# Reading an antibody interface with a Bacteroidota antitoxin

The starting design is an antibody Fv, a pair of heavy-chain and light-chain variable domains, with no reliably modelled position on its target, an antitoxin from Bacteroidota. Every structure and binding effect described here is predicted by computation, not measured.

Target sequence, possibly a single domain of the protein: MAKIKTLKSEAQDYFDTSMSNMSTSDRVKASREGKRLILAINEFFKETNEASLMDLMKEITVKKKKIEVRLKGRR

Starting design: VH: EVQLVESGGGLVQPGGSLRLSCAASGFDFDDYSMNWVRQAPGKGLEWVSWISSDGSSTYYADSVKGRFTISRDNAKNSLSLQMNSLRDEDTAVYYCARLTYKVGDWSMDVWGQGTTVTVSS VL: DIQMTQSPSSVSASVGDRVTITCRASQGINDSLAWYQQKPGKAPKFLIYAASNLQSGVPSRFSGSGSGTDFTLTISSLQPEDFATYYCLQEYNGPRTFGGGTKVEIK

Predicted complex (target, then binder):
């Protein structure tokens, strides 16, 4: 079972990730990491109903979408 | 240098409207959710509203719900608060504040110096 | 909504005194609590996040503790620049809630 503290630390790292000069491979990896974080955090949200976790998932989703929008010419 | 500057405050009659602006500089505005916080004369701080970093989600304090609208223009690095149906109790200094995620929690780490709204009855 | 009860409402203290301010939440909020300092006519200044973590540039004489419902801000040796009003803020719920404030005054 992943600790919520670990997930929160990983979410902070995700927010701190620079989008400048990301390769297509970097963007795919970051999109997958965003999805992983959202799904894992949601398991804690289901148990706690903590609004701050919902807000965290929303902001991870926003960054994930920014990363995905810049995927052009994908294979 | 990270900076937030509010503007648009003034004197307005009860039932009137006013639009506040908050100009952001020195950081990537579209990476941060934003808050409005107000303080009535001689009183404590009251949270007013929150908006997500892309503007897709908002929250409001019950005291302003249905009357105030928070919005943002990420292309212009600008946050706004449209205030309608103003009441005497809306008289306050209004601050915008940047919300950041640190060590597993949200924090309002940067504040503007505020703009004053006076609703005269 | 989560109510934040802050005490005392004011305290008179001398330079060098140890000052303790408490904040109590109406429900468990884990460590989702921040502390702010405000001087007259100025915007609040962020001090402590997640109950106990000092923001960069905050003097080490400030400390925070607590989790769940009971939280404490401590100033270990009060300095002249510390005379201000202090607020706690819960970040657990989307509708954030401030405590009522504690005014620290010179004796």
């Amino acid at each position: 079972m992943a600790k919520i503290k670990t997930l929160k630390s990983e979410a902070q790292d995700y927010f701190d990730t620079s989008m400048s000069n990301m390769s297509t491979s970097d963007r795919v990896k970051a999109s997958r990491e965003g999805k992983r974080l959202i799904l894992a955090i949601n398991e804690f949200f289901k148990e706690t109903n903590e609004a701050s976790l919902m807000d965290l998932m929303k902001e991870i989703t926003v960054k994930k979408k920014k990363i995905e929008v810049r995927l052009k010419g994908r294979r | 240098e990270v900076q937030l500057v509010e503007s648009g405050g003034g004197l307005v009659q009860p039932g009137g409207s006013l639009r506040l602006s908050c100009a952001a500089s020195g950081f990537d505005f579209d990476d941060y959710s934003m808050n409005w916080v107000r303080q009535a004369p001689g009183k404590g701080l009251e949270w007013v509203s929150w908006i997500s970093s892309d503007g897709s989600s908002t929250y409001y304090a019950d005291s302003v719900k249905g009357r105030f609208t928070i919005s943002r223009d990420n292309a212009k690095n600008s946050l706004s608060l449209q205030m309608n149906s103003l009441r005497d109790e809306d008289t306050a200094v209004y601050y915008c504040a940047r919300l950041t995620y640190k060590v597993g929690d949200w924090s309002m780490d940067v504040w503007g110096q505020g703009t004053t709204v006076t609703v005269s009855s | 909504d989560i109510q934040m009860t802050q005490s005392p409402s004011s305290v008179s203290a001398s330079v060098g005194d140890r000052v303790t301010i408490t904040c109590r939440a109406s429900q468990g909020i884990n460590d989702s609590l921040a502390w702010y300092q405000q001087k007259p006519g100025k915007a609040p200044k962020f001090l402590i996040y997640a109950a106990s973590n000092l923001q960069s540039g905050v003097p080490s004489r400030f400390s925070g503790s607590g989790s769940g419902t009971d939280f404490t801000l401590t100033i270990s040796s009060l300095q002249p620049e510390d005379f201000a009003t202090y607020y706690c803020l819960q970040e657990y719920n989307g509708p954030r809630t401030f405590g009522g404030g504690t005014k620290v005054e010179i004796k």

Residues are numbered sequentially along each chain. Each variant is compared with the parent sequence, meaning the best design up to that point.

## 1. Heavy-chain Y101F

Heavy-chain Y101 lies in the CDR-H3 loop, with no partners that can yet be assigned. What happens when Y101F removes its hydroxyl?

Predicted stability is about the same, and the parent sequence stays. The placement remains uncertain, so contacts offer no explanation.

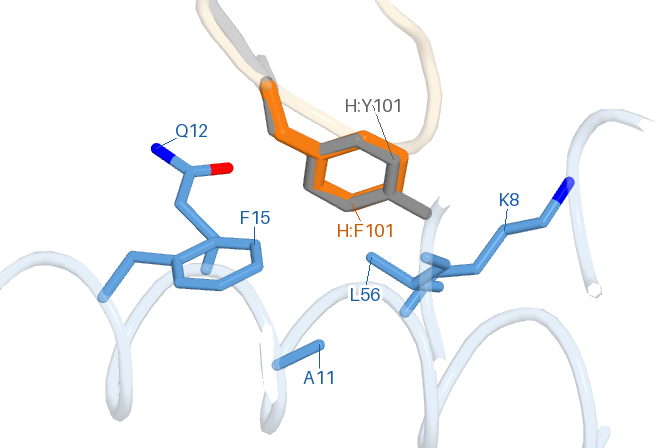
Heavy-chain Y101F, with the old side chain in gray, the new one in orange, and target K8, A11, Q12, F15 and L56 in blue. These views use one predicted model apiece and draw its polar contacts as dashes; the text goes by what most predictions agree on, which may be fewer bonds.

## 2. Heavy-chain D54V

Heavy-chain D54, in CDR-H2, also lacks dependable contacts. How does D54V, trading an acid for a branched hydrocarbon, fare?

It is predicted to destabilize the complex and is dropped. Neither design has a settled position, which leaves the cause open.

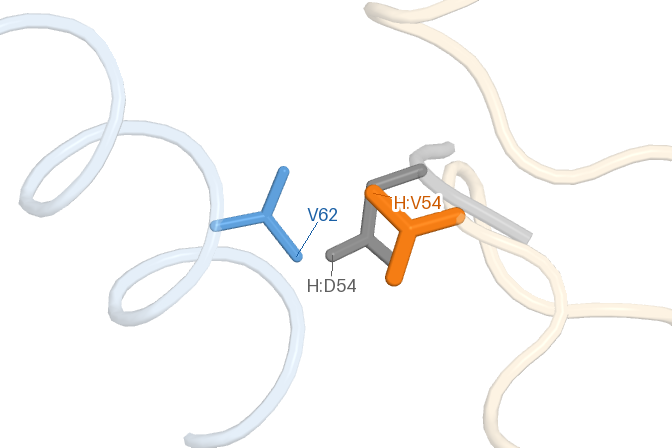
Heavy-chain D54V beside target V62.

## 3. Light-chain G94Y

Light-chain G94, in CDR-L3, has no side chain and no established partner. What does adding a phenol ring through G94Y do?

The substitution is predicted to stabilize the complex and joins the parent sequence. The antibody now has a defined position, with Y94 resting against target A51 and D55 and hydrogen-bonding to D55. The ring and its polar tip probably help anchor the loop on this helix.

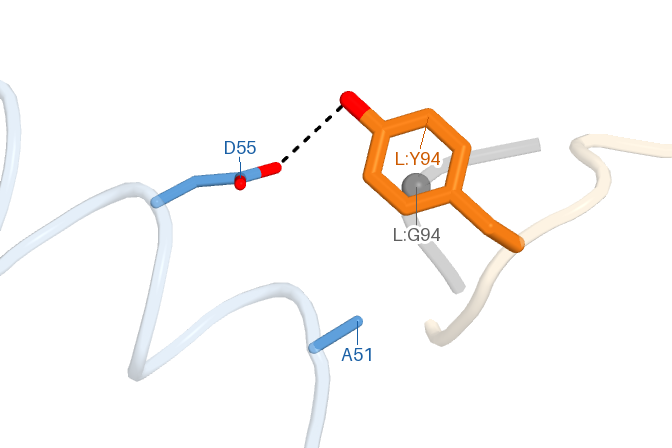
Light-chain G94Y with target A51 and D55.

## 4. Light-chain E91L

Light-chain E91, also in CDR-L3, only grazes target S52. Does making it nonpolar with E91L matter?

Strong stabilization is predicted, and the variant becomes the parent sequence. L91 still only brushes target S52, but light-chain N93 gains a hydrogen bond to the backbone of target A51. The benefit may be indirect, with a medium-sized, uncharged side chain seating the loop better.

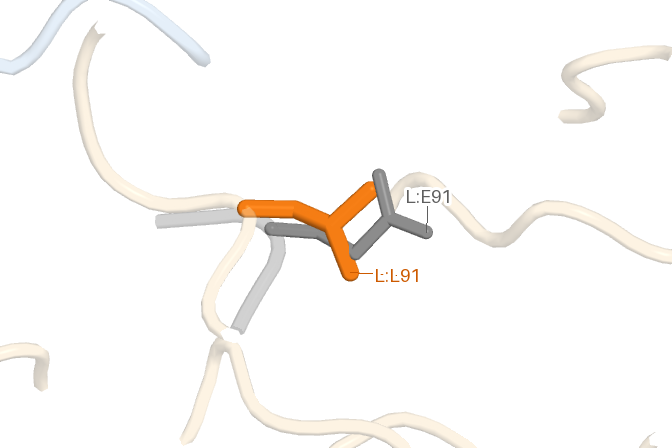
Light-chain E91L, with no target residue close enough to draw.

## 5. Heavy-chain S53R

In CDR-H2, heavy-chain S53 hydrogen-bonds to target E59 through both backbone and side chain. What if S53R offers that acid a positive charge?

The variant is predicted to destabilize the complex severely and is set aside. R53 keeps the backbone bond, forms a salt bridge with E59 and lies against target F15, E59 and V62. However, heavy-chain D30 loses its backbone hydrogen bond to target K66, suggesting that accommodating arginine disturbs the neighboring loop.

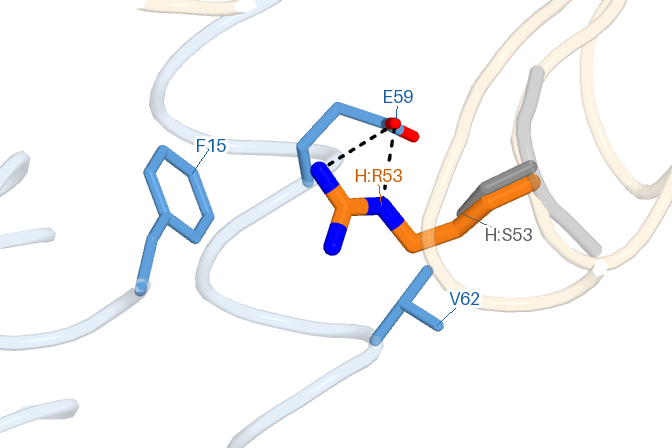
Heavy-chain S53R among target F15, E59 and V62.

## 6. Heavy-chain Y101M

Heavy-chain Y101 now nestles against target K8, Q12, F15 and L56. How does this patch respond to the flexible side chain of Y101M?

Destabilization is predicted, so tyrosine stays. M101 touches target A11, Q12, F15 and L56, and its backbone bonds to Q12. Heavy-chain D105 gains a salt bridge with target K8, while heavy-chain W106 loses contact with F15. A flat ring probably fills this site better.

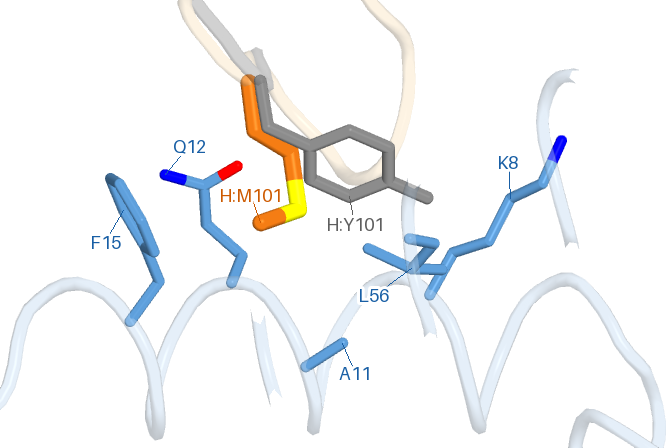
Heavy-chain Y101M with target K8, A11, Q12, F15 and L56.

## 7. Heavy-chain Y101R

What if Y101R puts a long, charged side chain where the same heavy-chain tyrosine meets target K8, Q12, F15 and L56?

This is predicted to destabilize the complex greatly and is not kept. The antibody no longer has a reliable placement. Positive charge plausibly sits poorly beside K8 and the nonpolar F15 and L56.

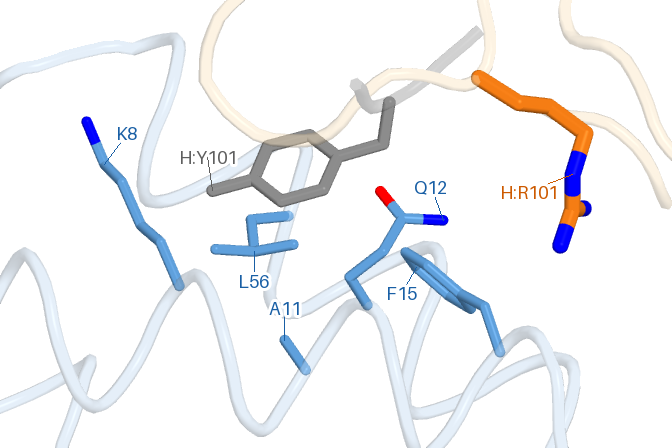
Heavy-chain Y101R with target K8, A11, Q12, F15 and L56.

## 8. Heavy-chain G104D

The backbone of heavy-chain G104, in CDR-H3, hydrogen-bonds to target K8. What comes of placing an acid near that lysine with G104D?

A large predicted destabilization rules the variant out. D104 touches K8, but forms no salt bridge and loses the backbone bond. Glycine may permit a loop shape that aspartate cannot easily adopt.

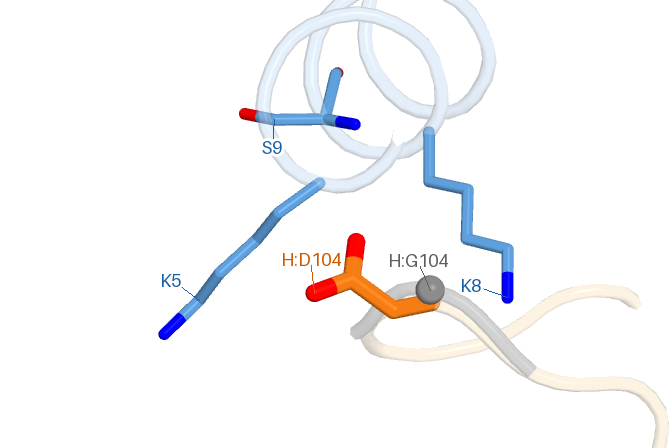
Heavy-chain G104D near target K5, K8 and S9.

## 9. Heavy-chain S53Y

Heavy-chain S53Y replaces the serine bonded to target E59 with a residue carrying its hydroxyl on a ring. How does the longer reach play out?

The complex is predicted to be much less stable, and serine remains. No dependable binding position emerges, possibly because the ring is too bulky to sit so near the helix.

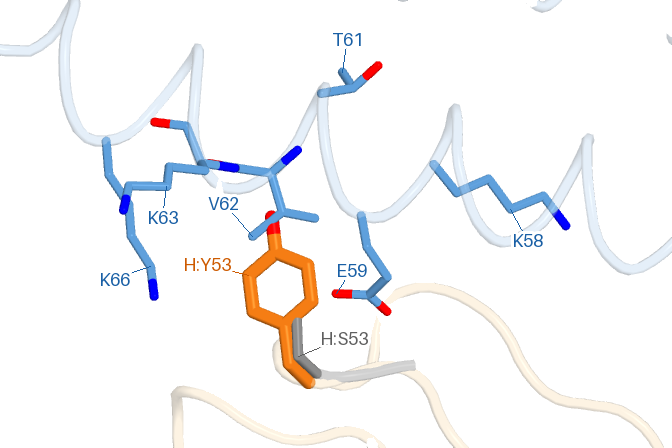
Heavy-chain S53Y laid onto the parent's pose, with target residues including K58, E59, V62 and K66.

## 10. Heavy-chain S53D

Aspartate is closer to serine in size. What does heavy-chain S53D do at this hydrogen-bonding contact with target E59?

It is predicted to destabilize the complex sharply and is discarded. The placement again becomes uncertain. A likely reason is that a hydrogen-bond donor gives way to a charge that repels E59.

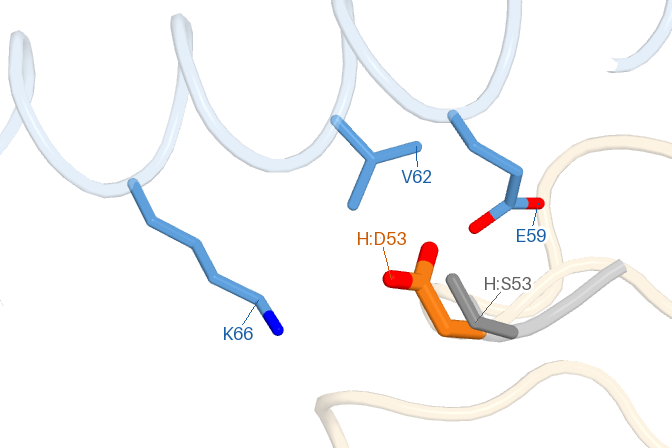
Heavy-chain S53D with target E59, V62 and K66.

## 11. Light-chain L91Y

Light-chain L91 makes only glancing contact with target S52. What follows when L91Y enlarges it?

The prediction is a strongly destabilized complex, so leucine is retained. The variant cannot be placed with confidence. Since leucine outranks both glutamate and tyrosine, this position seems to prefer a nonpolar residue of moderate size.

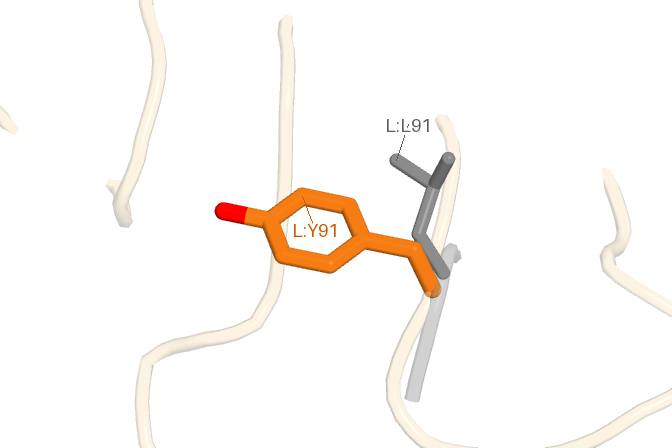
Light-chain L91Y, with no target residue near enough to show.

## 12. Heavy-chain S52L

Heavy-chain S52, in CDR-H2, scarcely reaches target E59. How does the larger, nonpolar side chain of S52L compare?

It is predicted to stabilize the complex greatly and is carried forward. L52 fits against target K58, E59 and V62, although heavy-chain W106 loses contact with target F15. Leucine probably covers the valine and the hydrocarbon stems of the charged residues, which offer nonpolar surface of their own.

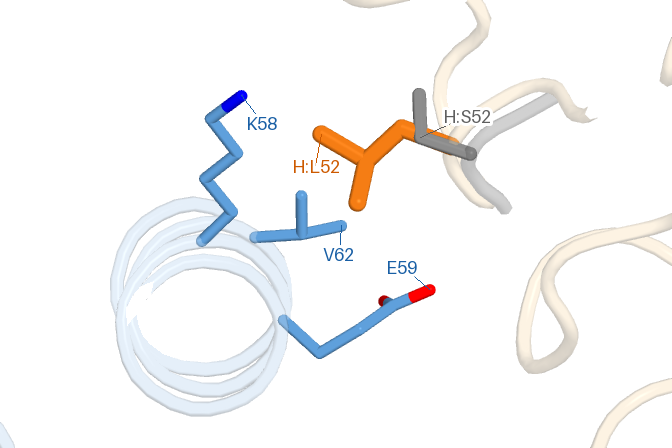
Heavy-chain S52L with target K58, E59 and V62.

## 13. Heavy-chain D28T

Heavy-chain D28, in CDR-H1, has no lasting contact with the target. Does removing its charge through D28T change anything?

Predicted stability hardly moves, and the parent sequence stands. T28 also finds no steady partner, consistent with a position outside the interface.

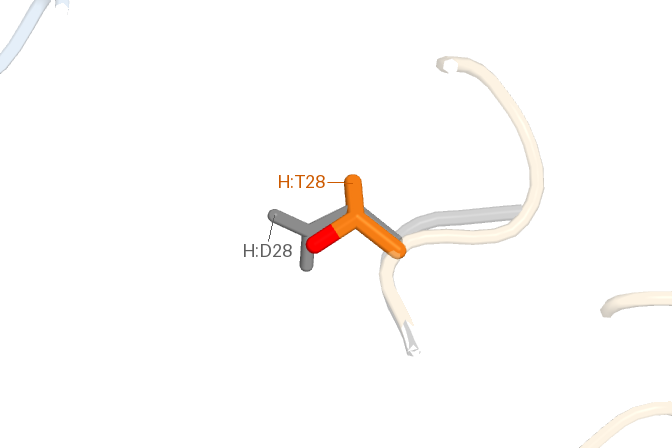
Heavy-chain D28T, with no target residue within drawing range.

## 14. Heavy-chain Y101F

In the current parent sequence, heavy-chain Y101 touches target K8, F15 and L56, and its backbone bonds to Q12. How does Y101F fare in this setting?

The predicted effect is roughly neutral, and tyrosine stays. F101 keeps the same packing partners without the Q12 bond. The ring appears to matter more than its hydroxyl.

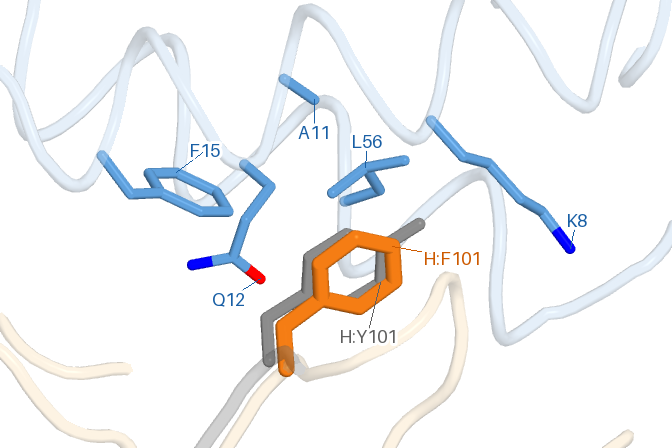
Heavy-chain Y101F amid target K8, A11, Q12, F15 and L56.

## 15. Heavy-chain S33I

Heavy-chain S33, in CDR-H1, hydrogen-bonds through its backbone to target E59. What does the added hydrocarbon of S33I bring?

The substitution is predicted to destabilize the complex and is left behind. I33 touches E59 but loses the bond. Heavy-chain S57 also stops packing against target K58, and light-chain N93 loses its bond to target A51. The branched side chain may nudge the interface out of alignment.

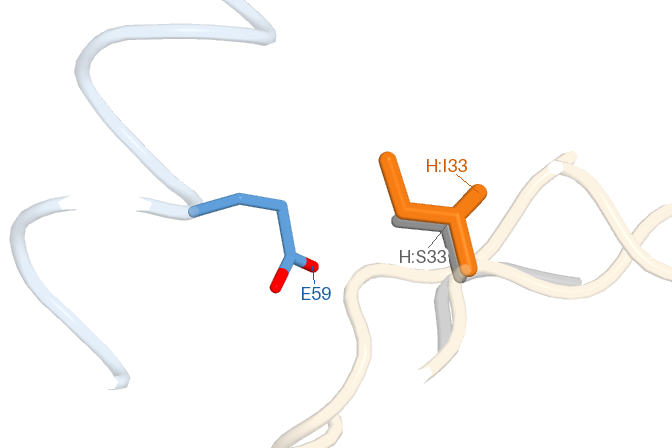
Heavy-chain S33I beside target E59.

## 16. Heavy-chain L52F

Heavy-chain L52 covers target K58, E59 and V62. What happens when L52F presents an aromatic ring there?

Severe destabilization is predicted, and leucine keeps its place. F52 meets target D55, K58 and E59, leaving V62. Heavy-chain W106 regains target F15, but heavy-chain S57 loses its packing and hydrogen bond with K58, and heavy-chain Y101 its backbone bond to target Q12. The ring seems to fit only by displacing other contacts.

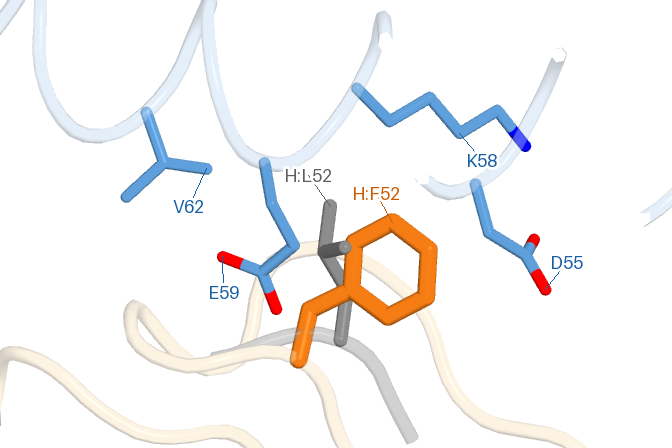
Heavy-chain L52F with target D55, K58, E59 and V62.

## 17. Light-chain Y94F

Light-chain Y94 lies against target A51 and D55 and hydrogen-bonds to D55. What is the effect of removing its hydroxyl with Y94F?

The variant is predicted to destabilize the complex strongly and is not adopted. F94 touches only D55, without the bond. Light-chain N93 picks up packing against A51, while heavy-chain W50 loses contact with D55. The hydroxyl probably holds the ring in place and helps organize its neighbors.

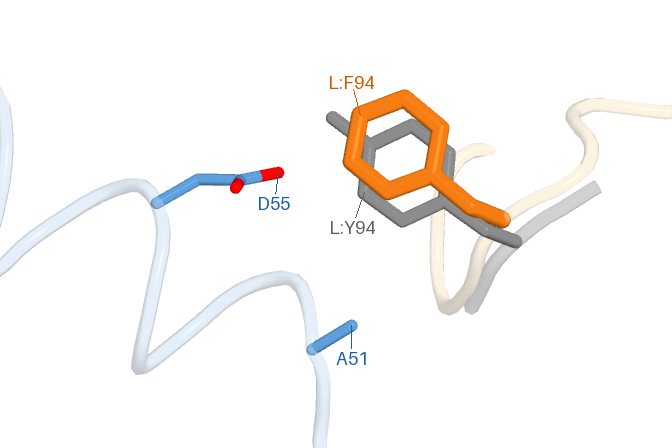
Light-chain Y94F with target A51 and D55.

## 18. Heavy-chain W106L

Heavy-chain W106, in CDR-H3, spans target S52, D55, L56 and E59 and hydrogen-bonds to that serine's backbone. How does the smaller side chain of W106L do?

The complex is predicted to be destabilized, so tryptophan remains. L106 reaches only target S52. Heavy-chain Y101 trades target K8 for E59, and heavy-chain V103 gains target S9. Heavy-chain S53 loses its backbone bond to E59, and heavy-chain S57 its packing against target K58. Leucine likely cannot replace the indole's breadth or its hydrogen-bond donor.

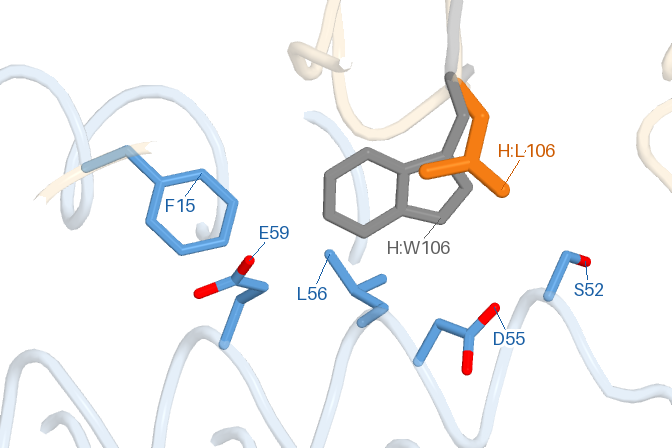
Heavy-chain W106L with target F15, S52, D55, L56 and E59.

## What the target asks of a binder

The best design combines light-chain G94Y and E91L with heavy-chain S52L. It is predicted to form a far more stable complex than the starting design, with a confidently modelled interface.

Final sequence: VH: EVQLVESGGGLVQPGGSLRLSCAASGFDFDDYSMNWVRQAPGKGLEWVSWILSDGSSTYYADSVKGRFTISRDNAKNSLSLQMNSLRDEDTAVYYCARLTYKVGDWSMDVWGQGTTVTVSS VL: DIQMTQSPSSVSASVGDRVTITCRASQGINDSLAWYQQKPGKAPKFLIYAASNLQSGVPSRFSGSGSGTDFTLTISSLQPEDFATYYCLQLYNYPRTFGGGTKVEIK

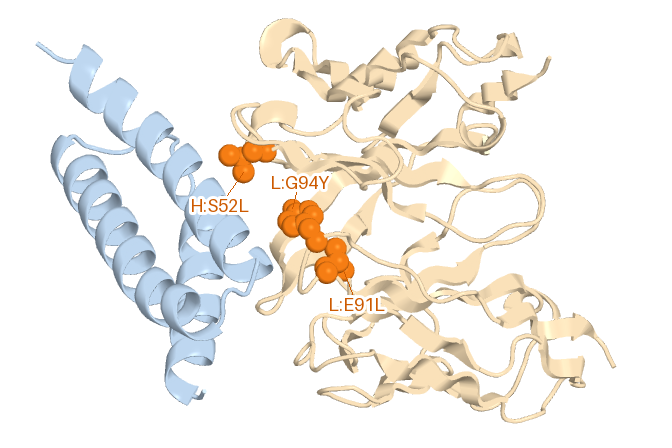
The final complex, with the target in pale blue, the binder in pale orange and the side chains that differ from the start as orange spheres.

The predictions favor a binder that follows the target's helical surface from A51 to K66. Target D55 is held by light-chain Y94, hydroxyl included, a salt bridge from light-chain R96, and the broad rings of heavy-chain W50 and W106. Target E59 takes hydrogen bonds from heavy-chain S33 and S53, where small, neutral residues are favored. The patch around target V62 suits leucine at heavy-chain 52, and target K66 pairs with the acidic heavy-chain D30 and D31.

Against target K8, F15 and L56, the predictions favor tyrosine or phenylalanine at heavy-chain 101. They also favor glycine at heavy-chain 104 and leucine at light-chain 91, probably for loop shape. They argue against bulk at heavy-chain 33 and 53, against aromatic rings at heavy-chain 52 and light-chain 91, and against the charged residues tried at heavy-chain 53, 101 and 104 and light-chain 91.